# Designing an antibody against an AsnC/Lrp ligand-binding domain

The surface this antibody covers is made of helices and their adjoining loops, where many acidic side chains lie among basic, polar and nonpolar ones. It belongs to a TACK group protein containing the ligand-binding domain of AsnC/Lrp transcription regulators.

Target sequence: MISVYILGKVGTGDELEVLDTFRDTAQVRKASLTYGTYDLCLETLFETMEELDDFLFNVVRKTPGITDTVTLVAAKTISKDS

Starting antibody Fv: VH: QVQLQESGPGLVKPSETLSLTCTVSGFSVGYLGSHWVRQAPGKGLEWLGVIYNDENPYYNTPFTSRLTISVDTSKNQFSLKLSSVTAADTAVYYCARPYPGGAVHWGQGTLVTVSS VL: EIVLTQSPDFQSVTPKEKVTITCRASQSVDYDLHWYQQKPDQSPKLLIKHVSKLESGIPSRFSGSGSGTDFTLTINSLEAEDAATYYCQQKDDYSWTFGQGTKLEIK

The two are predicted to dock like this:
Amino acid sequence: MISVYILGKVGTGDELEVLDTFRDTAQVRKASLTYGTYDLCLETLFETMEELDDFLFNVVRKTPGITDTVTLVAAKTISKDS
Amino acid sequence: QVQLQESGPGLVKPSETLSLTCTVSGFSVGYLGSHWVRQAPGKGLEWLGVIYNDENPYYNTPFTSRLTISVDTSKNQFSLKLSSVTAADTAVYYCARPYPGGAVHWGQGTLVTVSS
Amino acid sequence: EIVLTQSPDFQSVTPKEKVTITCRASQSVDYDLHWYQQKPDQSPKLLIKHVSKLESGIPSRFSGSGSGTDFTLTINSLEAEDAATYYCQQKDDYSWTFGQGTKLEIK
């Protein structure tokens, strides 16, 4: 599994529609509206890089209101699950 | 443009399995949630379940023992099977998919009658 | 599980009147409350999303409001073509829930 964080800017008034889109996608584990430089953070999982590319083209880029995305592919992860 | 089309037998005998297919054009099947909703004559909308491209379905509680939803990404289709049907399962069956940005695309619906 | 209860179940209305339909949720709902219109022999049509935002192409006579457990669909000057059944909808992480419907007929 490939863990990916996608950061994006979201247009004023588009926030809830953007969040709702990612409610309906299986690859998105969490979607947050955020304060700071970016307005959106998606925590996602993919089996392959091809699946990530398809998601970026077919979901993220087609979502009205999302601009200026940055894709961060996780290299190593530490989790403190209880 | 995204289009959804339901297909399958319009008449099913009691105790048999109702089987429907939704064919999707434009968007890859299962990438966004692929939903089934039904409406008995003169009644309201009833959500049945959803499936995603990871092949994990989620069912409305009353249907968990009888309902199977599946996806075939190579044919851009998703399907519904409802076992052990009775007259209470007579309804118009709709497939529906969310669209990026919050819209929902619905099929035209297909009437399935459960009758001897 | 959230139950949505609409009121009234049925209303006979006159053109150009203001019509109000309510939807009550059994638990507090954040922003995922939506309204659908369904005309006879047609698929449901999304009118209002996220409580108050009109879907593209929906006439401005439709409006939505509410918060918590109480939500309202308003038609400010009814047209003859607005005769239909109206449903509120709430979305959970995976599931959809619909109200029982409100049927509007023209007198």

Residues are numbered sequentially along each chain. Antibody residues carry VH or VL, and all others are the target's. Every structure and binding outcome here is computed, with no experiment behind it. An edit is carried forward only if it improves on the running best, initially the starting design.

## Round 1: VH Y31N

VH Tyr31, in CDR-H1, rests against the target's Asp54, Phe55 and Val59. What happens with a smaller asparagine?

Prediction: Binding is about the same. The amide hydrogen-bonds to Asp54 and still meets Val59, which may offset the missing ring.

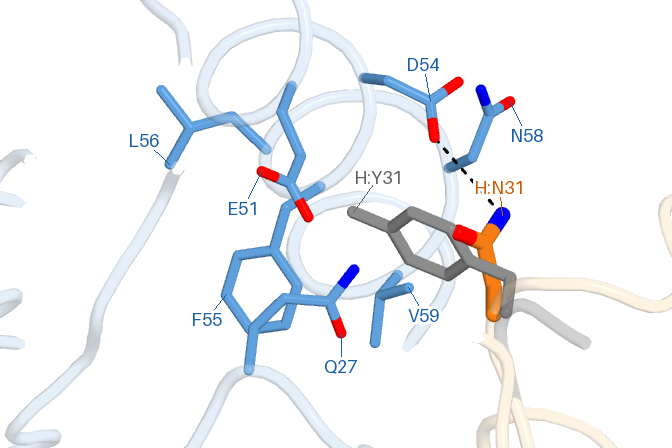
VH Y31N, with the old side chain gray, the new one orange, and target residues including Asp54, Phe55 and Val59 blue. Here and below, any dashes link polar atoms that lie close in one sampled model; the discussion ignores those that don't recur across predictions.

## Round 2: VL K91D

VL Lys91, in CDR-L3, forms a salt bridge with Asp20. What does reversing its charge do?

Prediction: The variant is predicted to bind more weakly and cannot be placed reliably. Losing the positive partner of Asp20 is the likely cost, perhaps compounded by repulsion.

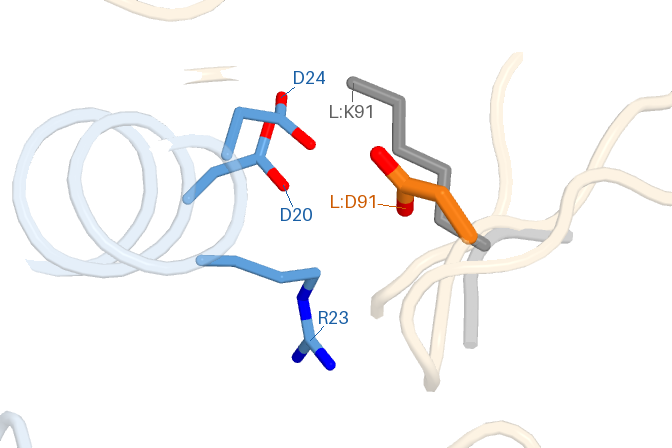
VL K91D laid onto the earlier design's pose, beside Asp20, Arg23 and Asp24.

## Round 3: VL D32H

VL Asp32, in CDR-L1, pairs with Arg23 but lies near the like-charged Asp20. How does histidine fare?

Prediction: Weaker binding is expected, and the pose is uncertain. The salt bridge probably outweighs any repulsion from Asp20.

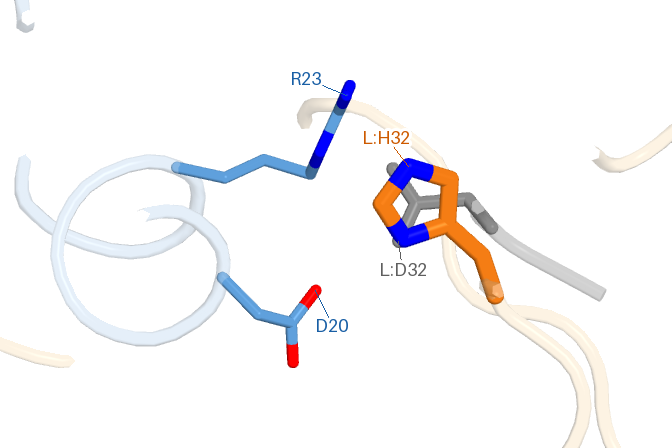
VL D32H with Asp20 and Arg23.

## Round 4: VH G101N

The backbone of VH Gly101, in CDR-H3, hydrogen-bonds to Thr21. What if it gains an asparagine side chain?

Prediction: The antibody is predicted to bind more weakly. No dependable structure shows why, though the loop may need glycine's compactness or flexibility.

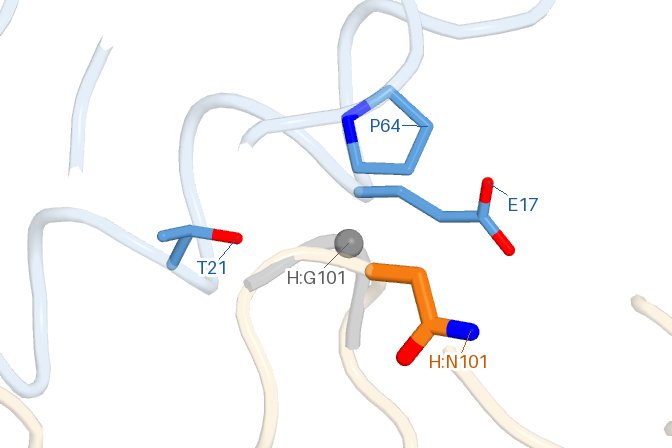
VH G101N with Glu17, Thr21 and Pro64.

## Round 5: VL Y31A

VL Tyr31, in CDR-L1, leans on Leu16 and hydrogen-bonds to Arg23. What follows from trimming it to alanine?

Prediction: Modelled binding weakens, with no clear docking arrangement. A methyl group presumably reaches neither partner.

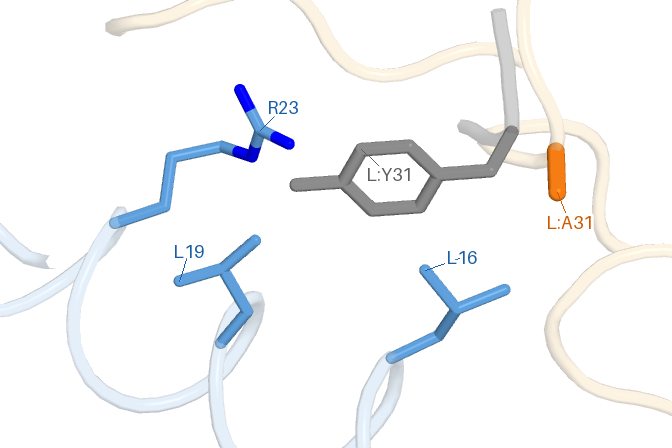
VL Y31A with Leu16, Leu19 and Arg23.

## Round 6: VL H50N

VL His50, in CDR-L2, lies against Leu16, Glu17 and Asp20. How does asparagine compare?

Prediction: It is expected to bind more weakly, and its placement is unresolved. The ring may cover this stretch of helix better than an amide can.

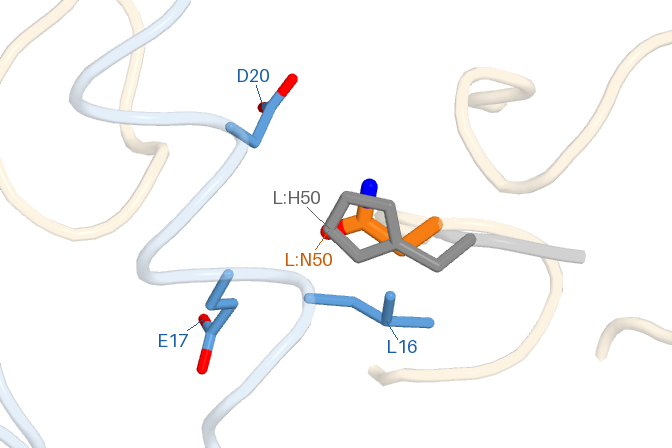
VL H50N with Leu16, Glu17 and Asp20.

## Round 7: VH G30K

VH Gly30, in CDR-H1, makes no consistent contact with the target. What does a lysine do here?

Prediction: This design is predicted to bind far more tightly and becomes the running best. The long, positive side chain forms a salt bridge with the target's Asp54, the likely source of the gain.

Other contacts shift too. VH Tyr31 now touches and hydrogen-bonds to Asn58 while leaving Phe55, and VH Asp54 meets Ala26. VH Phe27 parts from Lys62, and VL Tyr31 loses its hydrogen bond to Arg23.

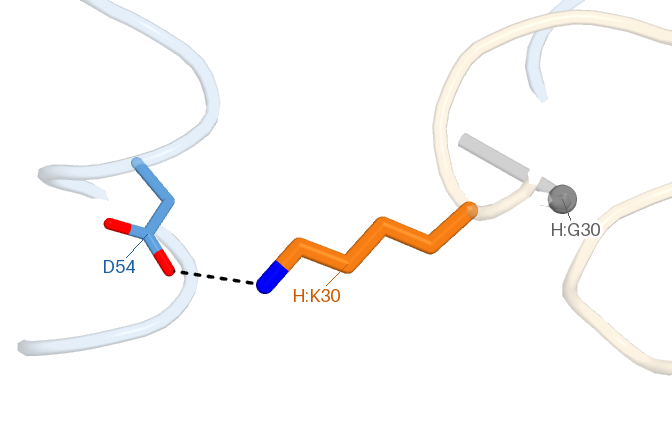
VH G30K with the target's Asp54.

## Round 8: VH D54E

VH Asp54, in CDR-H2, sits against Ala26. Does lengthening this acid matter?

Prediction: Computed binding holds level. The glutamate finds no steady partner. Elsewhere, VL His50 gains a hydrogen bond to Glu17, while VH Tyr31 loses its bond to Asn58 and VL Lys49 its salt bridge to Glu17. The Ala26 contact seems dispensable.

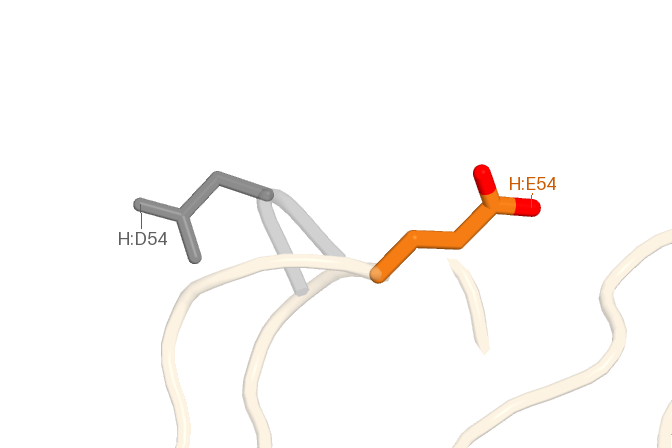
VH D54E, with the old binder laid onto the new pose and no target residue near enough to draw.

## Round 9: VL K53S

VL Lys53, in CDR-L2, forms salt bridges with Asp14 and Glu17 and hydrogen-bonds to the Gly13 backbone. What changes with serine?

Prediction: The variant is predicted to bind more weakly. Serine offers only a hydrogen bond to Glu17, suggesting that this acidic patch favors reach and positive charge.

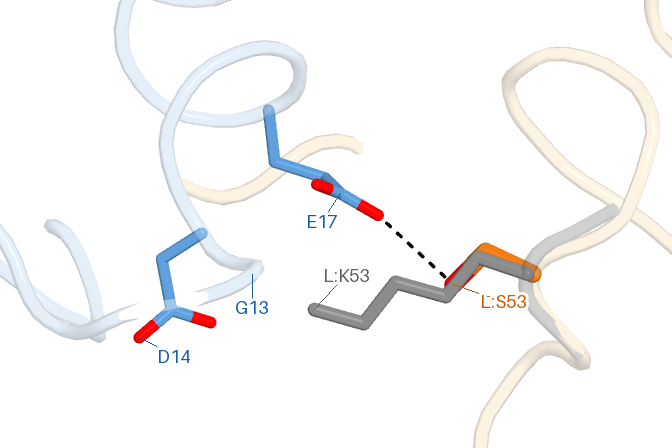
VL K53S with Gly13, Asp14 and Glu17.

## Round 10: VH N53T

In the running best, VH Asn53 of CDR-H2 just brushes Ala26 and Gln27. How does threonine do?

Prediction: Expected binding is much the same. Threonine grazes Gln27, and VL Lys49 loses its salt bridge to Glu17. Either small polar residue appears adequate for such light contact.

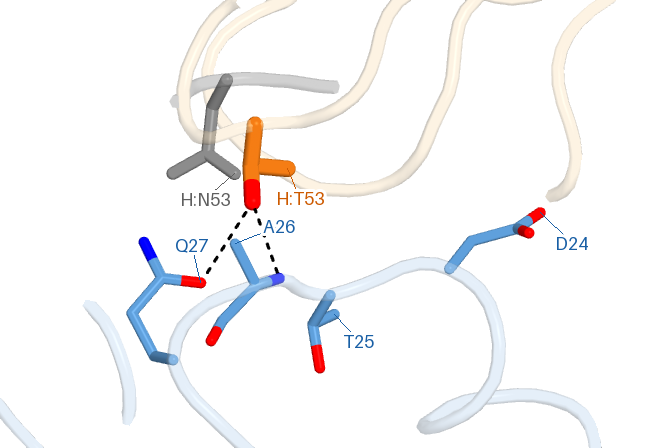
VH N53T with Asp24, Thr25, Ala26 and Gln27.

## Round 11: VH Y99D

VH Tyr99, in CDR-H3, only skims Thr21 and Lys62. What does aspartate bring?

Prediction: Binding is computed to weaken. Aspartate retains faint contact with Thr21. The backbone hydrogen bond to Thr21 moves from VH Gly101 to VH Pro100, which stops nestling against that residue, and VL Lys53 loses its bond to Gly13. An added charge near this acidic surface may unsettle the loop.

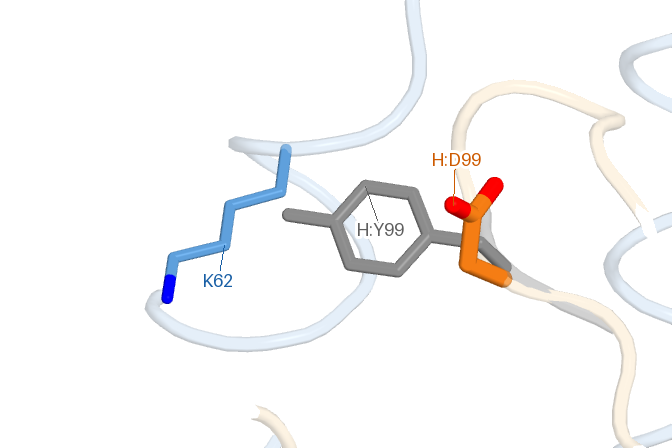
VH Y99D with Lys62.

## Round 12: VH P100A

VH Pro100, in CDR-H3, fits among Thr21, Val59, Lys62 and Thr63. What is the effect of alanine?

Prediction: The design is predicted to bind more weakly. Alanine makes only glancing contact with Thr21, Lys62, Thr63 and Pro64. Proline's ring probably fills this space and stiffens the loop.

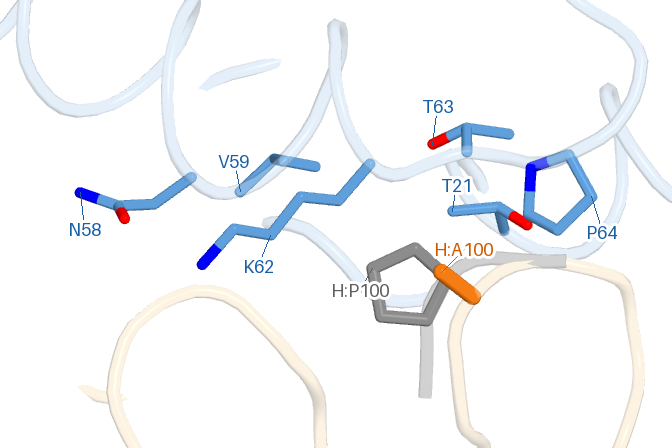
VH P100A with Thr21, Val59, Lys62, Thr63 and Pro64.

## Round 13: VH Y99I

Back at VH Tyr99, on the fringe of Thr21 and Lys62, what happens with isoleucine?

Prediction: Modelled binding hardly moves. Isoleucine lightly touches Thr21, while VH Pro100 loses its close fit there. The ring seems unnecessary, so aspartate's drawback was more likely its charge or polarity.

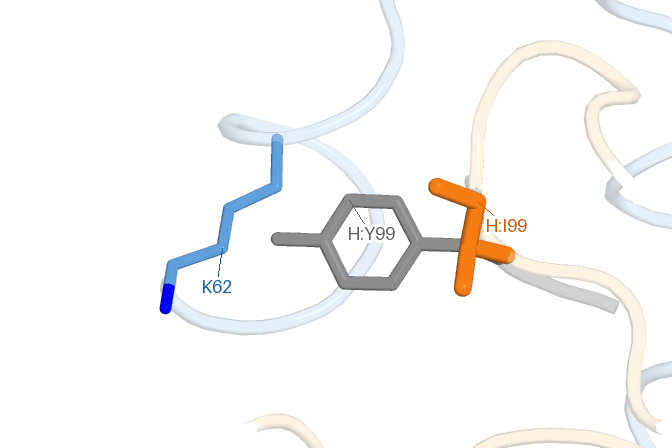
VH Y99I with Lys62.

## Round 14: VL K91Y

VL Lys91 pairs with the charge of Asp20. How does an uncharged tyrosine serve?

Prediction: It is predicted to bind more weakly, although tyrosine hydrogen-bonds to Asp20 and lies against Arg23, and VL His50 also gains a bond to Asp20. Together with round 2, this points to the positive charge as what matters.

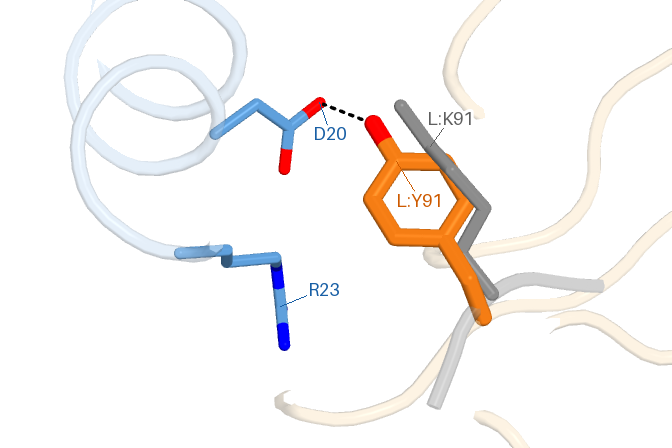
VL K91Y with Asp20 and Arg23.

## Round 15: VH Y31S

VH Tyr31 now covers the target's Asp54, Asn58 and Val59, hydrogen-bonding to Asn58. What if serine takes its place?

Prediction: Far weaker binding is predicted, with no trustworthy pose. Serine may be too short for contacts that asparagine could keep, though round 1 took place without VH Lys30.

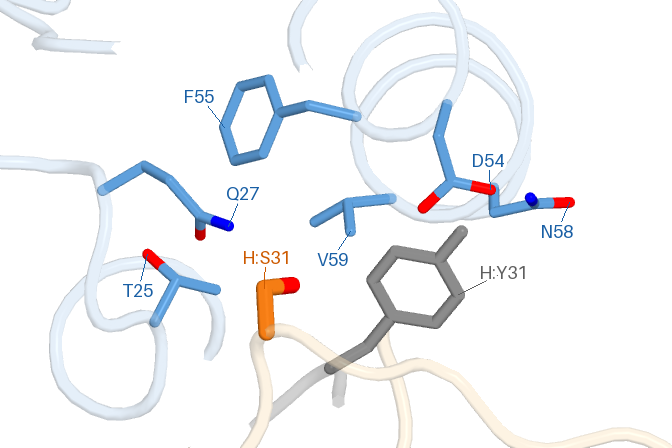
VH Y31S with the target's Asp54, Phe55, Asn58 and Val59.

## Round 16: VH L32D

VH Leu32, in CDR-H1, presses against Asp24 and Thr25. What does the similarly shaped aspartate do?

Prediction: The antibody is predicted to bind far more weakly, and its position is in doubt. The edit probably replaces nonpolar contact with a partly buried charge that repels Asp24.

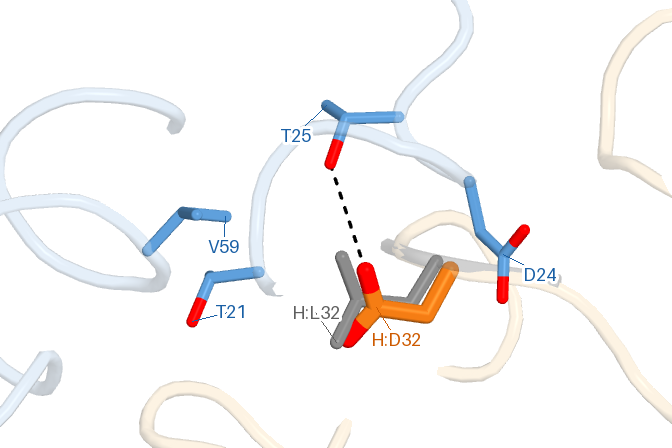
VH L32D with Thr21, Asp24, Thr25 and Val59.

## Round 17: VL D93S

VL Asp93, in CDR-L3, pairs with Arg23 in the starting design but only grazes it in the running best. Does serine make a difference?

Prediction: Computed binding is essentially unchanged. Serine also grazes Arg23, so the charge appears to add little here.

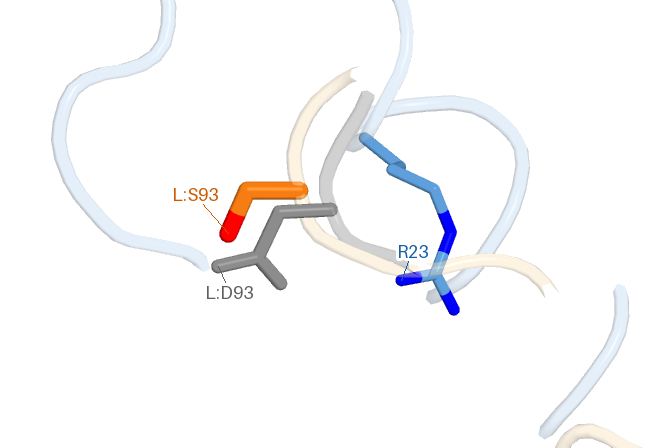
VL D93S with Arg23.

## Round 18: VH G33A

VH Gly33, in CDR-H1, shares a backbone-to-backbone hydrogen bond with Asp24. What comes of adding a methyl group?

Prediction: The variant is predicted to bind far more tightly and becomes the running best. Alanine keeps the bond and also fits against Asp24. New hydrogen bonds join the VH Tyr31 backbone and VH Asn53 to Thr25, and VH Tyr52 to the Arg23 backbone, while VH Pro100 eases off Thr21. The methyl may fill a small gap and settle the neighboring loops.

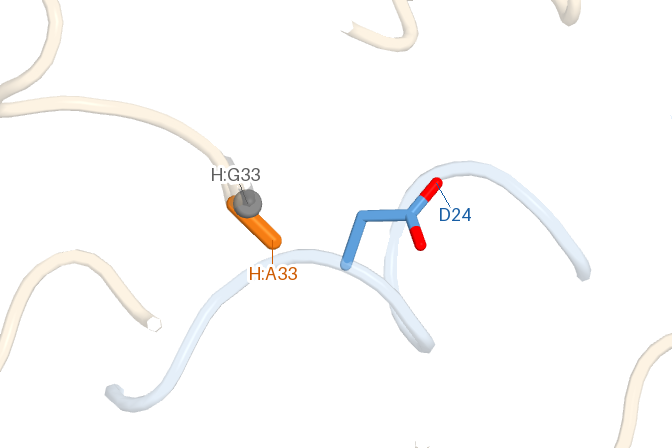
VH G33A with Asp24.

## What this target wants from a binder

The best design overall carries VH G30K/G33A. It is predicted to bind far more tightly than the start, with a confidently modelled interface.

Final sequence: VH: QVQLQESGPGLVKPSETLSLTCTVSGFSVKYLASHWVRQAPGKGLEWLGVIYNDENPYYNTPFTSRLTISVDTSKNQFSLKLSSVTAADTAVYYCARPYPGGAVHWGQGTLVTVSS VL: EIVLTQSPDFQSVTPKEKVTITCRASQSVDYDLHWYQQKPDQSPKLLIKHVSKLESGIPSRFSGSGSGTDFTLTINSLEAEDAATYYCQQKDDYSWTFGQGTKLEIK

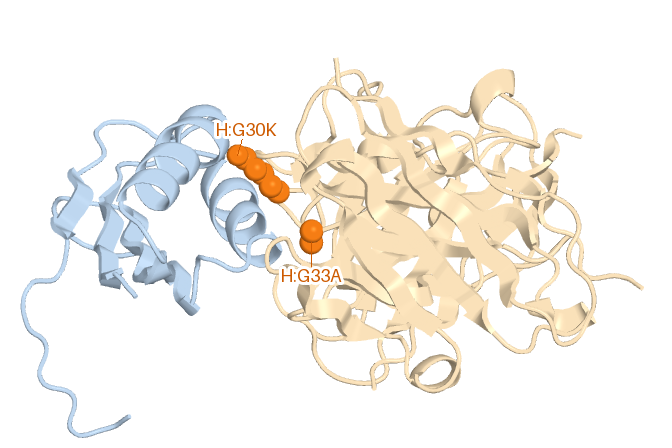
The final complex, with the target pale blue, the antibody pale orange and the VH G30K/G33A side chains as orange spheres.

The predictions favor lysines facing the target's acids: VH Lys30 at Asp54, VL Lys53 at Asp14 and Glu17, and VL Lys91 at Asp20. VL Asp32 supplies the opposite charge for Arg23.

They also favor close-fitting shapes. Nonpolar VH Leu32 and VH Ala33 suit the surface around Asp24, VH Tyr31 spans the target's Asp54, Asn58 and Val59, and the rings of VL Tyr31 and VL His50 cover Leu16. CDR-H3 does best keeping VH Pro100 by Lys62 and Thr63, and VH Gly101 by Thr21.

The predictions tolerate the edits tried at VH 53, VH 54 and VL 93. They disfavor acids at VH 32, VH 99 or VL 91, neutral replacements for VL Lys53 or VL Lys91, and cutting the contacting rings down to alanine or serine.